# Mutating a minibinder against TonB

The target was the energy transducer TonB from Pseudacidovorax.

Target sequence: MKKLPAFLTLCFIFATGCATQHDTSKPTVIRSTPCPVAYPAEARANRWEGSALVSVLVESDGSVSEALIARSSGYEPLDQEALRLAKCMRYKPASDHGASRAAWMELPFKFLLAR

Starting binder sequence: MKKLGSFQLYVYSKDDDDDDYDYYLLEYYEDDDGYYIELYYYNKNGEYKKAKPYVKDYEDIYDAIYDILSDKYDEFVVQESFDIEEEE

The predicted pose of the binder on its target:
């Protein structure tokens, strides 16, 4: 292989980069049925509030194979409930030119108590 | 009068005296006069009703959730939805 002008490089980039990056869609949450929710009892008793950001890996069939806390609420019980909820929810997978793909999605959860 | 954009939140709310959560979809959008908030209630039987819209002068939608629902509920779990128009 020789280092060629932009045309050969462009062909490789076009074959590998442009097609895969062009016209993609992110995973989305499907609103079909409610997931059971529970404000964790320890958090409620201590009046802990916060926001957790969960990252989920949505597979090409819509299932979740991984879920992790991208940003902690500061309280483990809230983070664990956010993880549980993220795994309970249903998802439409990402799409790339009509083909489903695995992709990460971030989900914010906020836990609030009345005053 | 002209809708400038819209956003949707799932709000799960419970009174401390209750065992079950009530589910809301909060849809809000901006126009020239402020925010309109449309609230849809789902009970545990799967029924829903459209609540009346609210117009509020505020910077944070969570303050609106608080104002609208805290008289009835003691705790909230809110999940932000990005693209909920799903299909079948």
């Amino acid at each position: 292989m020789k280092k060629l002008p932009a045309f050969l490089t462009l062909c490789f980039i076009f074959a590998t980069g442009c097609a895969t990056q062009h016209d993609t869609s992110k995973p989305t949450v499907i609103r079909s049925t409610p997931c059971p929710v529970a404000y964790p009892a320890e958090a409620r008793a201590n009046r802990w509030e916060g926001s957790a950001l969960v990252s989920v890996l949505v597979e090409s069939d819509g299932s979740v194979s991984e879920a992790l806390i991208a940003r902690s609420s500061g309280y483990e019980p809230l983070d664990q409930e956010a993880l549980r909820l993220a795994k309970c929810m249903r998802y439409k997978p990402a799409s790339d030119h009509g083909a489903s793909r695995a992709a990460w999605m971030e989900l914010p959860f906020k836990f609030l108590l009345a005053r | 009068m002209k809708k400038l954009g819209s956003f949707q939140l799932y709000v799960y709310s419970k009174d401390d005296d209750d065992d079950d959560y009530d589910y809301y979809l909060l849809e809000y959008y901006e126009d020239d006069d402020g925010y309109y908030i449309e609230l849809y209630y789902y009970n545990k039987n799967g029924e829903y009703k459209k609540a009346k819209p609210y117009v509020k002068d505020y910077e944070d939608i969570y303050d609106a959730i608080y104002d609208i629902l805290s008289d009835k509920y003691d705790e909230f779990v809110v999940q932000e939805s990005f693209d909920i128009e799903e299909e079948e």

All structures and binding effects here are computed estimates that await experimental testing.

1. Mutating binder phenylalanine 76 to tyrosine and valine 78 to glutamine greatly reduced predicted binding relative to the starting design, the first reference. Both sat on strand 5, pairing through the backbone with target Leu112 and Lys110, and Phe76 also lay against target Leu112 and Ala114. Added polarity may have disturbed this strand, but no reliable complex emerged to show it.

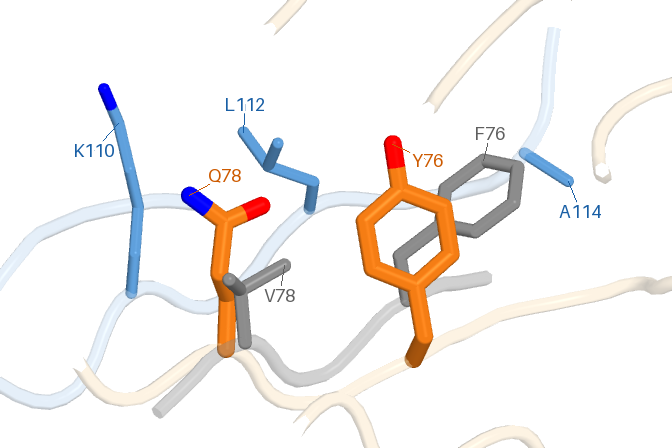
Phenylalanine 76 to tyrosine and valine 78 to glutamine near target Lys110, Leu112 and Ala114, with old side chains gray, new ones orange and target residues blue. Here and below, any dashes link polar atoms that lie close in one sampled model; the text counts only contacts that most of the models share.

2. With tyrosine 12 to phenylalanine, tyrosine 21 to methionine and valine 78 to glutamate, computed binding went down sharply. Both tyrosines had touched target Val37, and Tyr21, in a loop, had hydrogen-bonded to the backbone of target Tyr39. The binder could no longer be placed with confidence; losing that ring or charging strand 5 could have been responsible.

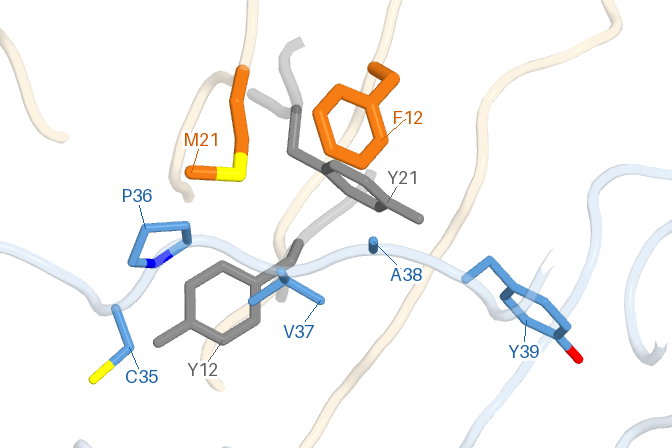
Tyrosine 21 to methionine and tyrosine 12 to phenylalanine beside target Val37, Ala38 and Tyr39.

3. The design with tyrosine 42 to histidine, tyrosine 66 to serine and aspartate 83 to glutamate underperformed badly in silico. Tyr66, on helix 1, had rested against target Arg115, while the other two only grazed TonB. Serine perhaps offered too little packing surface, though the new contacts were uncertain.

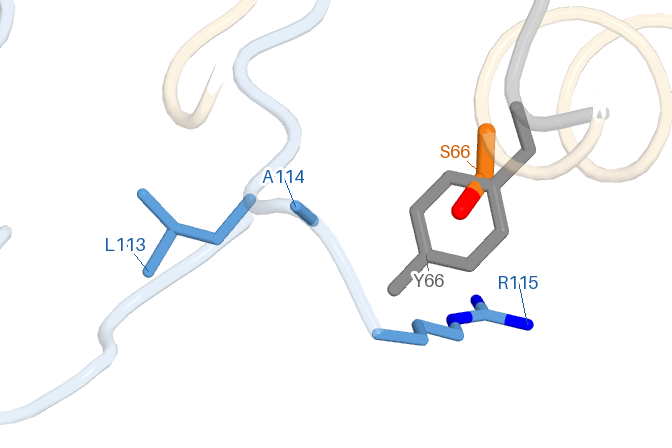
Tyrosine 66 to serine near target Leu113, Ala114 and Arg115.

4. Changing tyrosines 10, 23 and 62 to leucine was computed to be highly unfavorable. Their rings had covered target Arg31, Pro34 and the Lys110/Leu112 pair, respectively. Leucine is nonpolar but lacks a broad, flat face, which may be why no convincing binding mode remained.

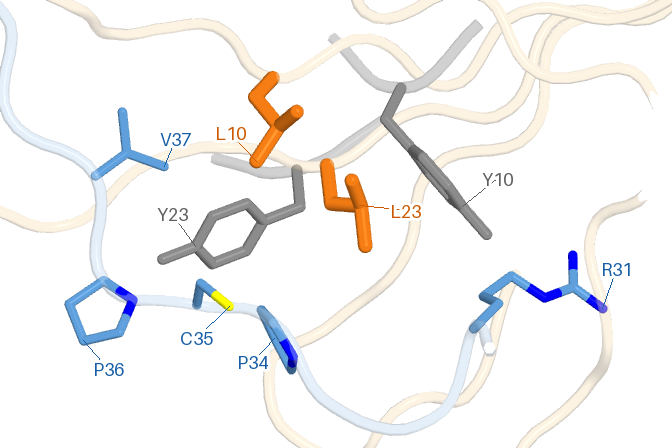
Tyrosines 10 and 23 to leucine around target Arg31, Pro34 and Val37.

5. Tyrosine 23 to aspartate, tyrosine 66 to tryptophan and serine 70 to proline were expected to hurt severely. The tyrosines had met target Pro34 and Arg115, and Ser70 had brushed target Ala114. The new interface was undefined, but aspartate is a poor partner for a proline ring, and Pro70 could have distorted the binder's helix.

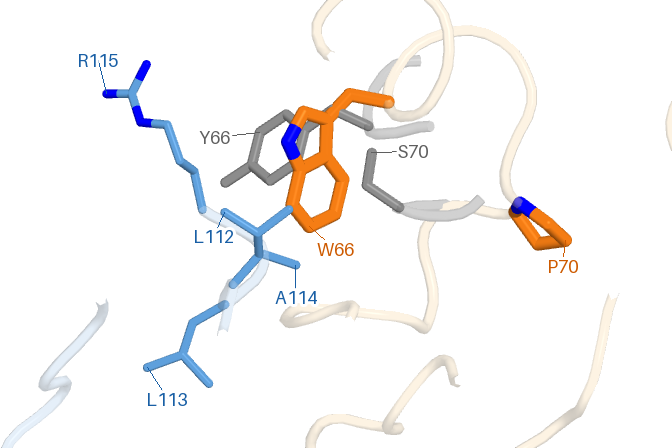
Tyrosine 66 to tryptophan and serine 70 to proline alongside target Leu112 to Arg115.

6. Predicted binding fell steeply with tyrosine 10 to arginine, tyrosine 21 to leucine and glutamate 80 to glutamine. Without a dependable model, only the old contacts offered clues. Arginine at Tyr10's position might repel target Arg31, and leucine could not supply Tyr21's hydrogen bond to target Tyr39. Glutamine could in principle keep Glu80's backbone pairing with target Pro108.

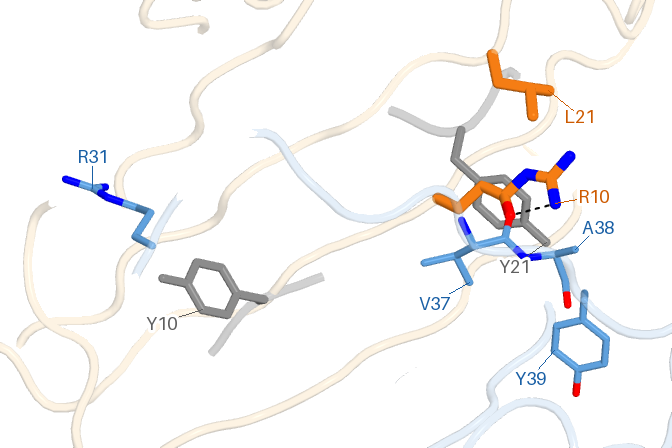
Tyrosine 21 to leucine and tyrosine 10 to arginine with target Arg31, Val37 and Tyr39.

7. Tyrosine 10 to leucine, tyrosine 23 to glutamate and glutamate 75 to aspartate drove computed binding far down. The rings against target Arg31 and Pro34 were gone, and the shorter aspartate may have struggled to reach target Arg44, Glu75's salt-bridge partner. The binder's placement was too uncertain to check this.

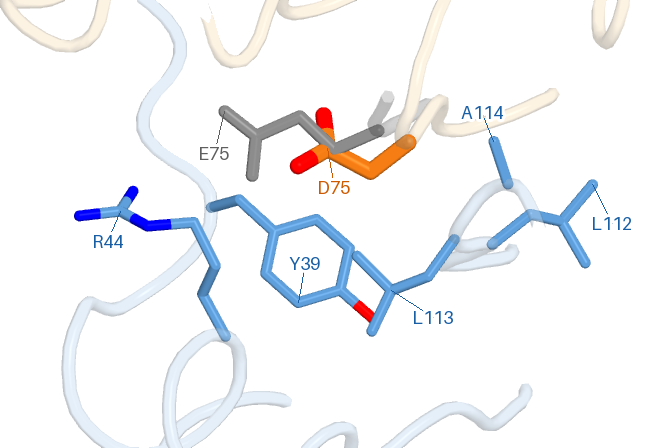
Glutamate 75 to aspartate near target Tyr39 and Arg44.

8. Combining tyrosine 66 to phenylalanine, phenylalanine 76 to leucine and aspartate 83 to glutamate strongly reduced predicted binding. These conservative mutations left no trustworthy complex. Binder Asp83 had only skimmed target Thr28 and Val29, so altered packing by position 66 on target Arg115, or by position 76 on target Leu112 and Ala114, seemed the likelier cause.

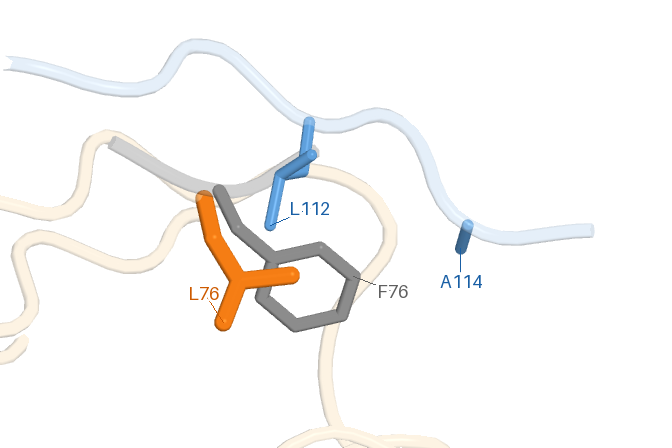
Phenylalanine 76 to leucine beside target Leu112 and Ala114.

9. A design carrying serine 70 to phenylalanine, phenylalanine 76 to valine and valine 77 to leucine underperformed in silico. Phe70 spread over target Leu112 to Ala114, and Leu77 added target Leu85 to its existing partners, Val37 and Phe111. Val76 kept the backbone bond to target Leu112 but lost the ring's packing, and binder Tyr62 also left that leucine. These losses may have outweighed the gains.

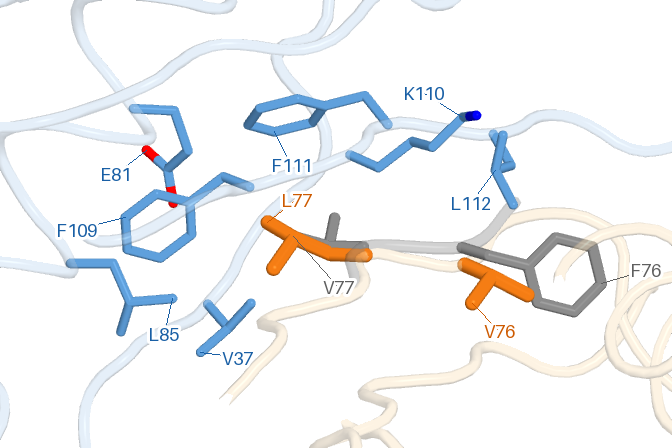
Valine 77 to leucine and phenylalanine 76 to valine among target Val37, Leu85, Phe111 and Leu112.

10. Aspartate 74 to glutamate with glutamine 79 to isoleucine was computed to be unfavorable. Both strand 5 positions kept their contacts, 74 with the backbone of target Ala114 and 79 with target Met89 and Phe109. The binder shifted, however, and its Tyr12 and Tyr21 lost target Val37 and Ala38, respectively. A new salt bridge from binder Asp18 to target Arg44 apparently did not compensate.

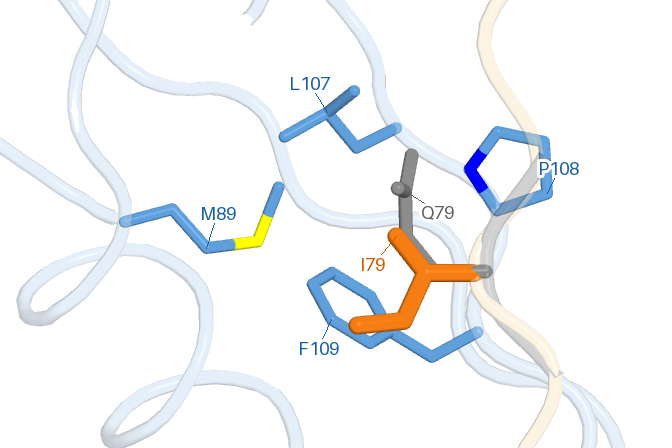
Glutamine 79 to isoleucine next to target Met89 and Phe109.

11. Leucine 25 to alanine, valine 77 to glutamine and isoleucine 84 to aspartate lowered computed binding drastically. Leu25 and Ile84 had been marginal neighbors of target Arg31, whereas Val77 had nestled against target Val37 and Phe111. An amide probably suited that nonpolar patch poorly, although no well-defined complex was obtained.

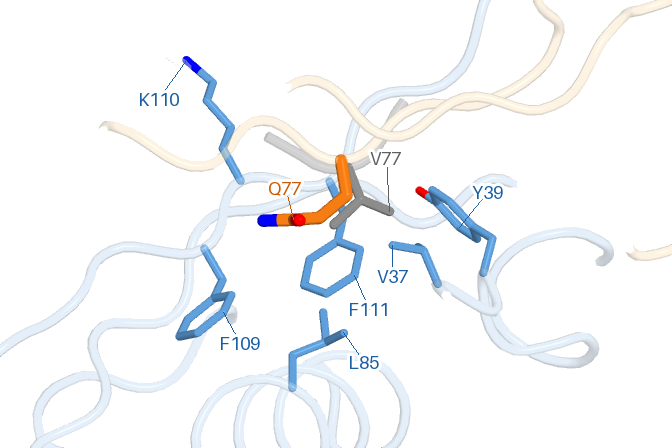
Valine 77 to glutamine near target Val37, Tyr39 and Phe111.

12. With tyrosine 12 to phenylalanine, tyrosine 66 to valine and glutamine 79 to isoleucine, predicted binding improved greatly, and this design became the reference. Phe12, on strand 1, held target Val37 and added Ala38, while Ile79 offered a nonpolar surface to target Met89 and Phe109. Val66 reached target Leu112 as well as Arg115. As the binder shifted, its Asp63 formed a salt bridge with target Arg115, and its Tyr21 lost the bond to target Tyr39. The smaller valine may have let the helix settle closer. Phe12 and Ile79 had each appeared in losing combinations, and no single mutation could be credited.

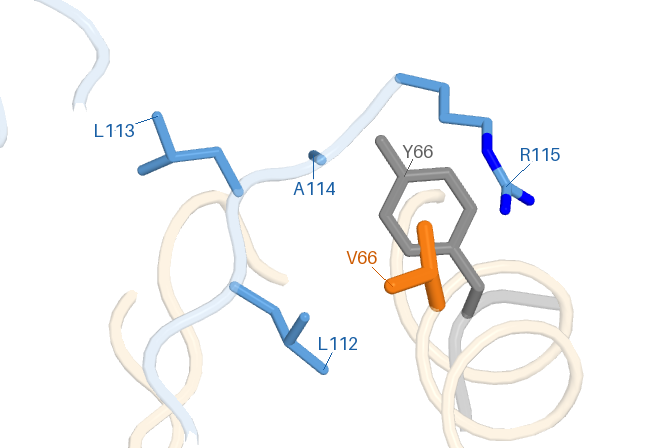
Tyrosine 66 to valine beside target Leu112 and Arg115.

13. Phenylalanine 76 to asparagine, glutamate 80 to arginine and glutamate 87 to proline were expected to hurt greatly. The binder docked differently, with Arg80 forming a salt bridge to target Glu49 instead of pairing with target Pro108. Asn76 lost all the phenylalanine's contacts with target Leu112 to Ala114, and position 87, already peripheral, made no lasting contact. Disrupted pairing along strand 5 was the likely cost.

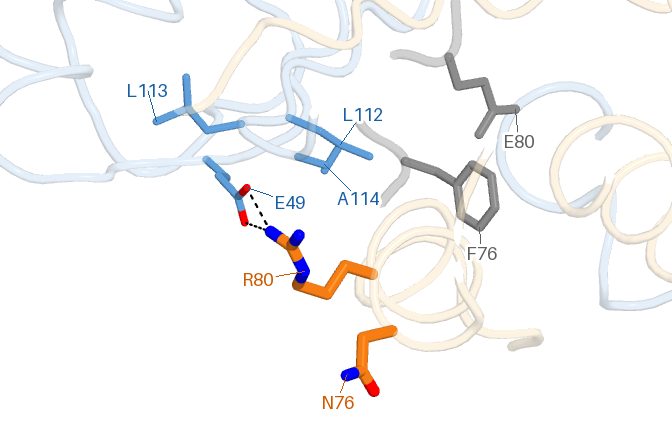
Phenylalanine 76 to asparagine and glutamate 80 to arginine with target Glu49 and Leu112 to Ala114.

14. Valine 77 to isoleucine and serine 81 to alanine raised computed binding, and both were carried into the new reference. Ile77 stayed against target Tyr39 and Phe111 but left Val37, while Ala81 met target Val29 as serine had. Binder Phe12 gained target Tyr39, and binder Glu85 hydrogen-bonded to target Thr28. More hydrophobic side chains plausibly suited these largely nonpolar neighbors of strand 5.

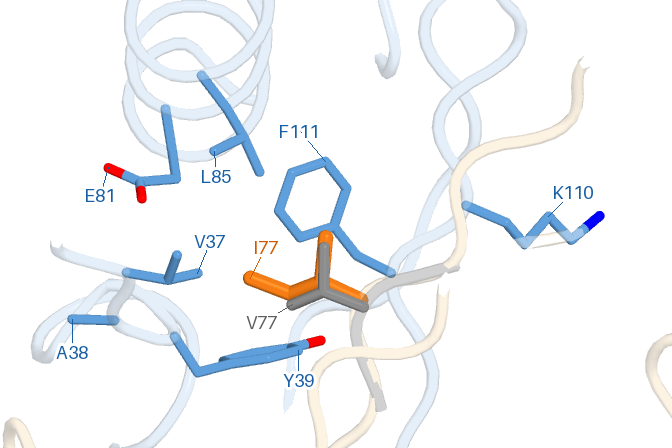
Valine 77 to isoleucine among target Val37, Tyr39 and Phe111.

15. The design with aspartate 16 to proline, tyrosine 35 to lysine and proline 53 to arginine outperformed the reference in silico and replaced it. These positions, in a loop and strands 3 and 4, had no stable contact with TonB before or after. Elsewhere, binder Tyr21 gained a hydrogen bond to the backbone of target Thr33 and binder Leu25 settled against target Arg31, while the bridge from binder Asp18 to target Arg44 disappeared. The benefit was presumably indirect, perhaps from stiffening a loop or freeing a strand of proline.

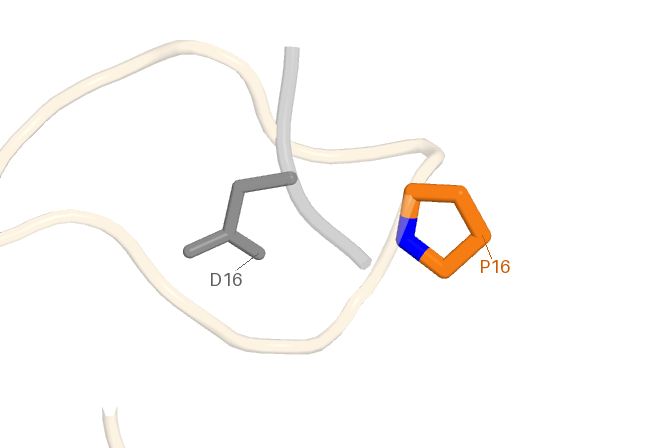
Aspartate 16 to proline, with no target residue near enough to draw.

16. Phenylalanine 7 to tyrosine, aspartate 18 to serine and glutamate 75 to alanine left predicted binding essentially unchanged, so the reference stood. Position 7 stayed off the interface, and Ser18 only grazed target Arg44. Ala75 still touched target Tyr39 and Arg44 but gave up the salt bridge. Binder Asp74 and the backbone of binder Ser13 engaged that arginine instead, possibly offsetting the loss.

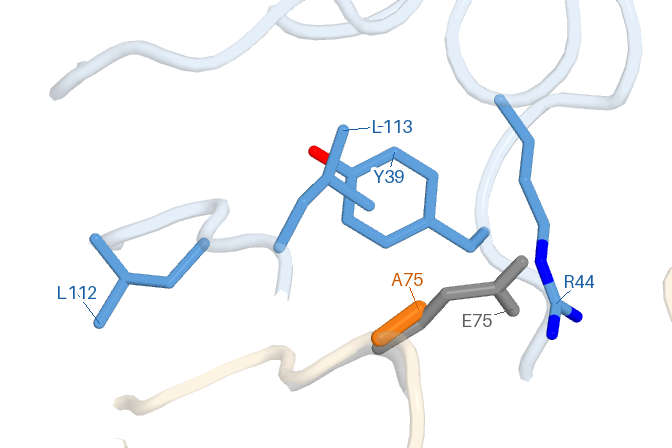
Glutamate 75 to alanine near target Tyr39, Arg44 and Leu113.

17. Mutating isoleucine 79 and glutamate 87 to tryptophan was computed to be strongly unfavorable. Trp79 still lay on target Met89 and Phe109, but Trp87, in a loop, forfeited the salt bridge to target Arg90. Binder Gln8, Tyr10 and Tyr21 also lost hydrogen bonds to the target backbone at Ser32 and Thr33. Either the added bulk or the missing charge could have contributed.

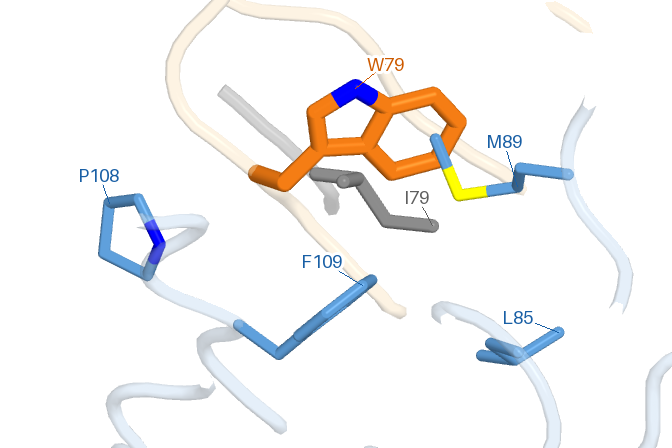
Isoleucine 79 to tryptophan beside target Leu85, Met89 and Phe109.

18. With glutamate 75 to alanine, glutamate 80 to lysine and phenylalanine 82 to proline, computed binding went down. Binder Asp74 again took over the bridge to target Arg44, Lys80 kept the pairing with target Pro108, and Pro82 newly touched target Thr28. However, binder Tyr10, Tyr21 and Tyr23 lost contacts at target Ser32 and Thr33. Since Ala75 had been tolerated in design 16, the other two mutations were the likelier culprits.

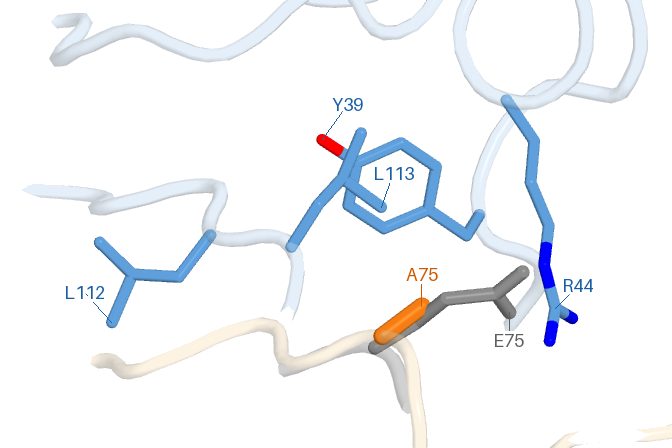
Glutamate 75 to alanine with target Tyr39, Arg44, Leu112 and Leu113.

Design 15 was the best overall, with predicted binding far above that of the start. It carried Phe12, Val66 and Ile79 from design 12, Ile77 and Ala81 from design 14, and its own Pro16, Lys35 and Arg53.

Final binder sequence: MKKLGSFQLYVFSKDPDDDDYDYYLLEYYEDDDGKYIELYYYNKNGEYKKAKRYVKDYEDIYDAIVDILSDKYDEFIVIEAFDIEEEE

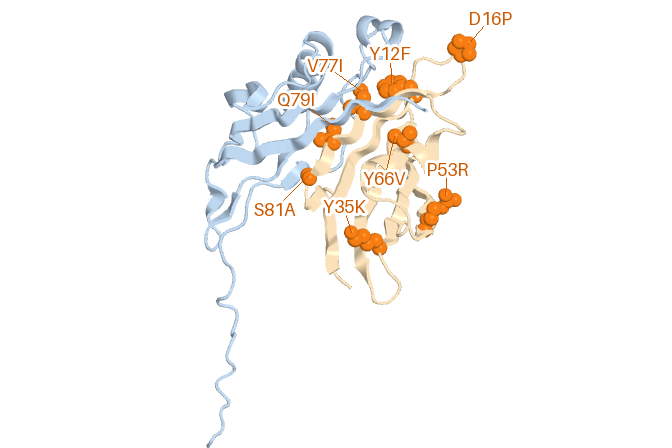
The final complex, with TonB pale blue, the binder pale orange and side chains that differ from the start as orange spheres.

For this target, the predictions favor a binder strand whose backbone, at positions 74, 76, 78 and 80, pairs with target Ala114, Leu112, Lys110 and Pro108. The preferred side chains along it are largely nonpolar: phenylalanine at 76 over target Leu112 to Ala114, isoleucine at 77 against target Tyr39 and Phe111, valine at 78, isoleucine at 79 against target Met89 and Phe109, and alanine at 81 beside target Val29.

Around that strand, the models favor aromatic rings at binder positions 10, 12, 21 and 23 along target Arg31 to Tyr39, with Tyr10 and Tyr21 hydrogen-bonding to the target backbone. On the binder's helix, Tyr62 and a compact Val66 cover target Leu112. Acidic binder residues at 63, 75, 85, 86 and 87 meet target Arg115, Arg44, Lys92, Arg31 and Arg90, respectively, although the bridge from 75 appears replaceable.

The predictions disfavor polar substitutions at binder positions 76 to 78, replacing Phe76, removing the tyrosines at 10, 21 and 23, and introducing tryptophans at 79 and 87. Because every design combined mutations, these preferences are inferences from groups of changes.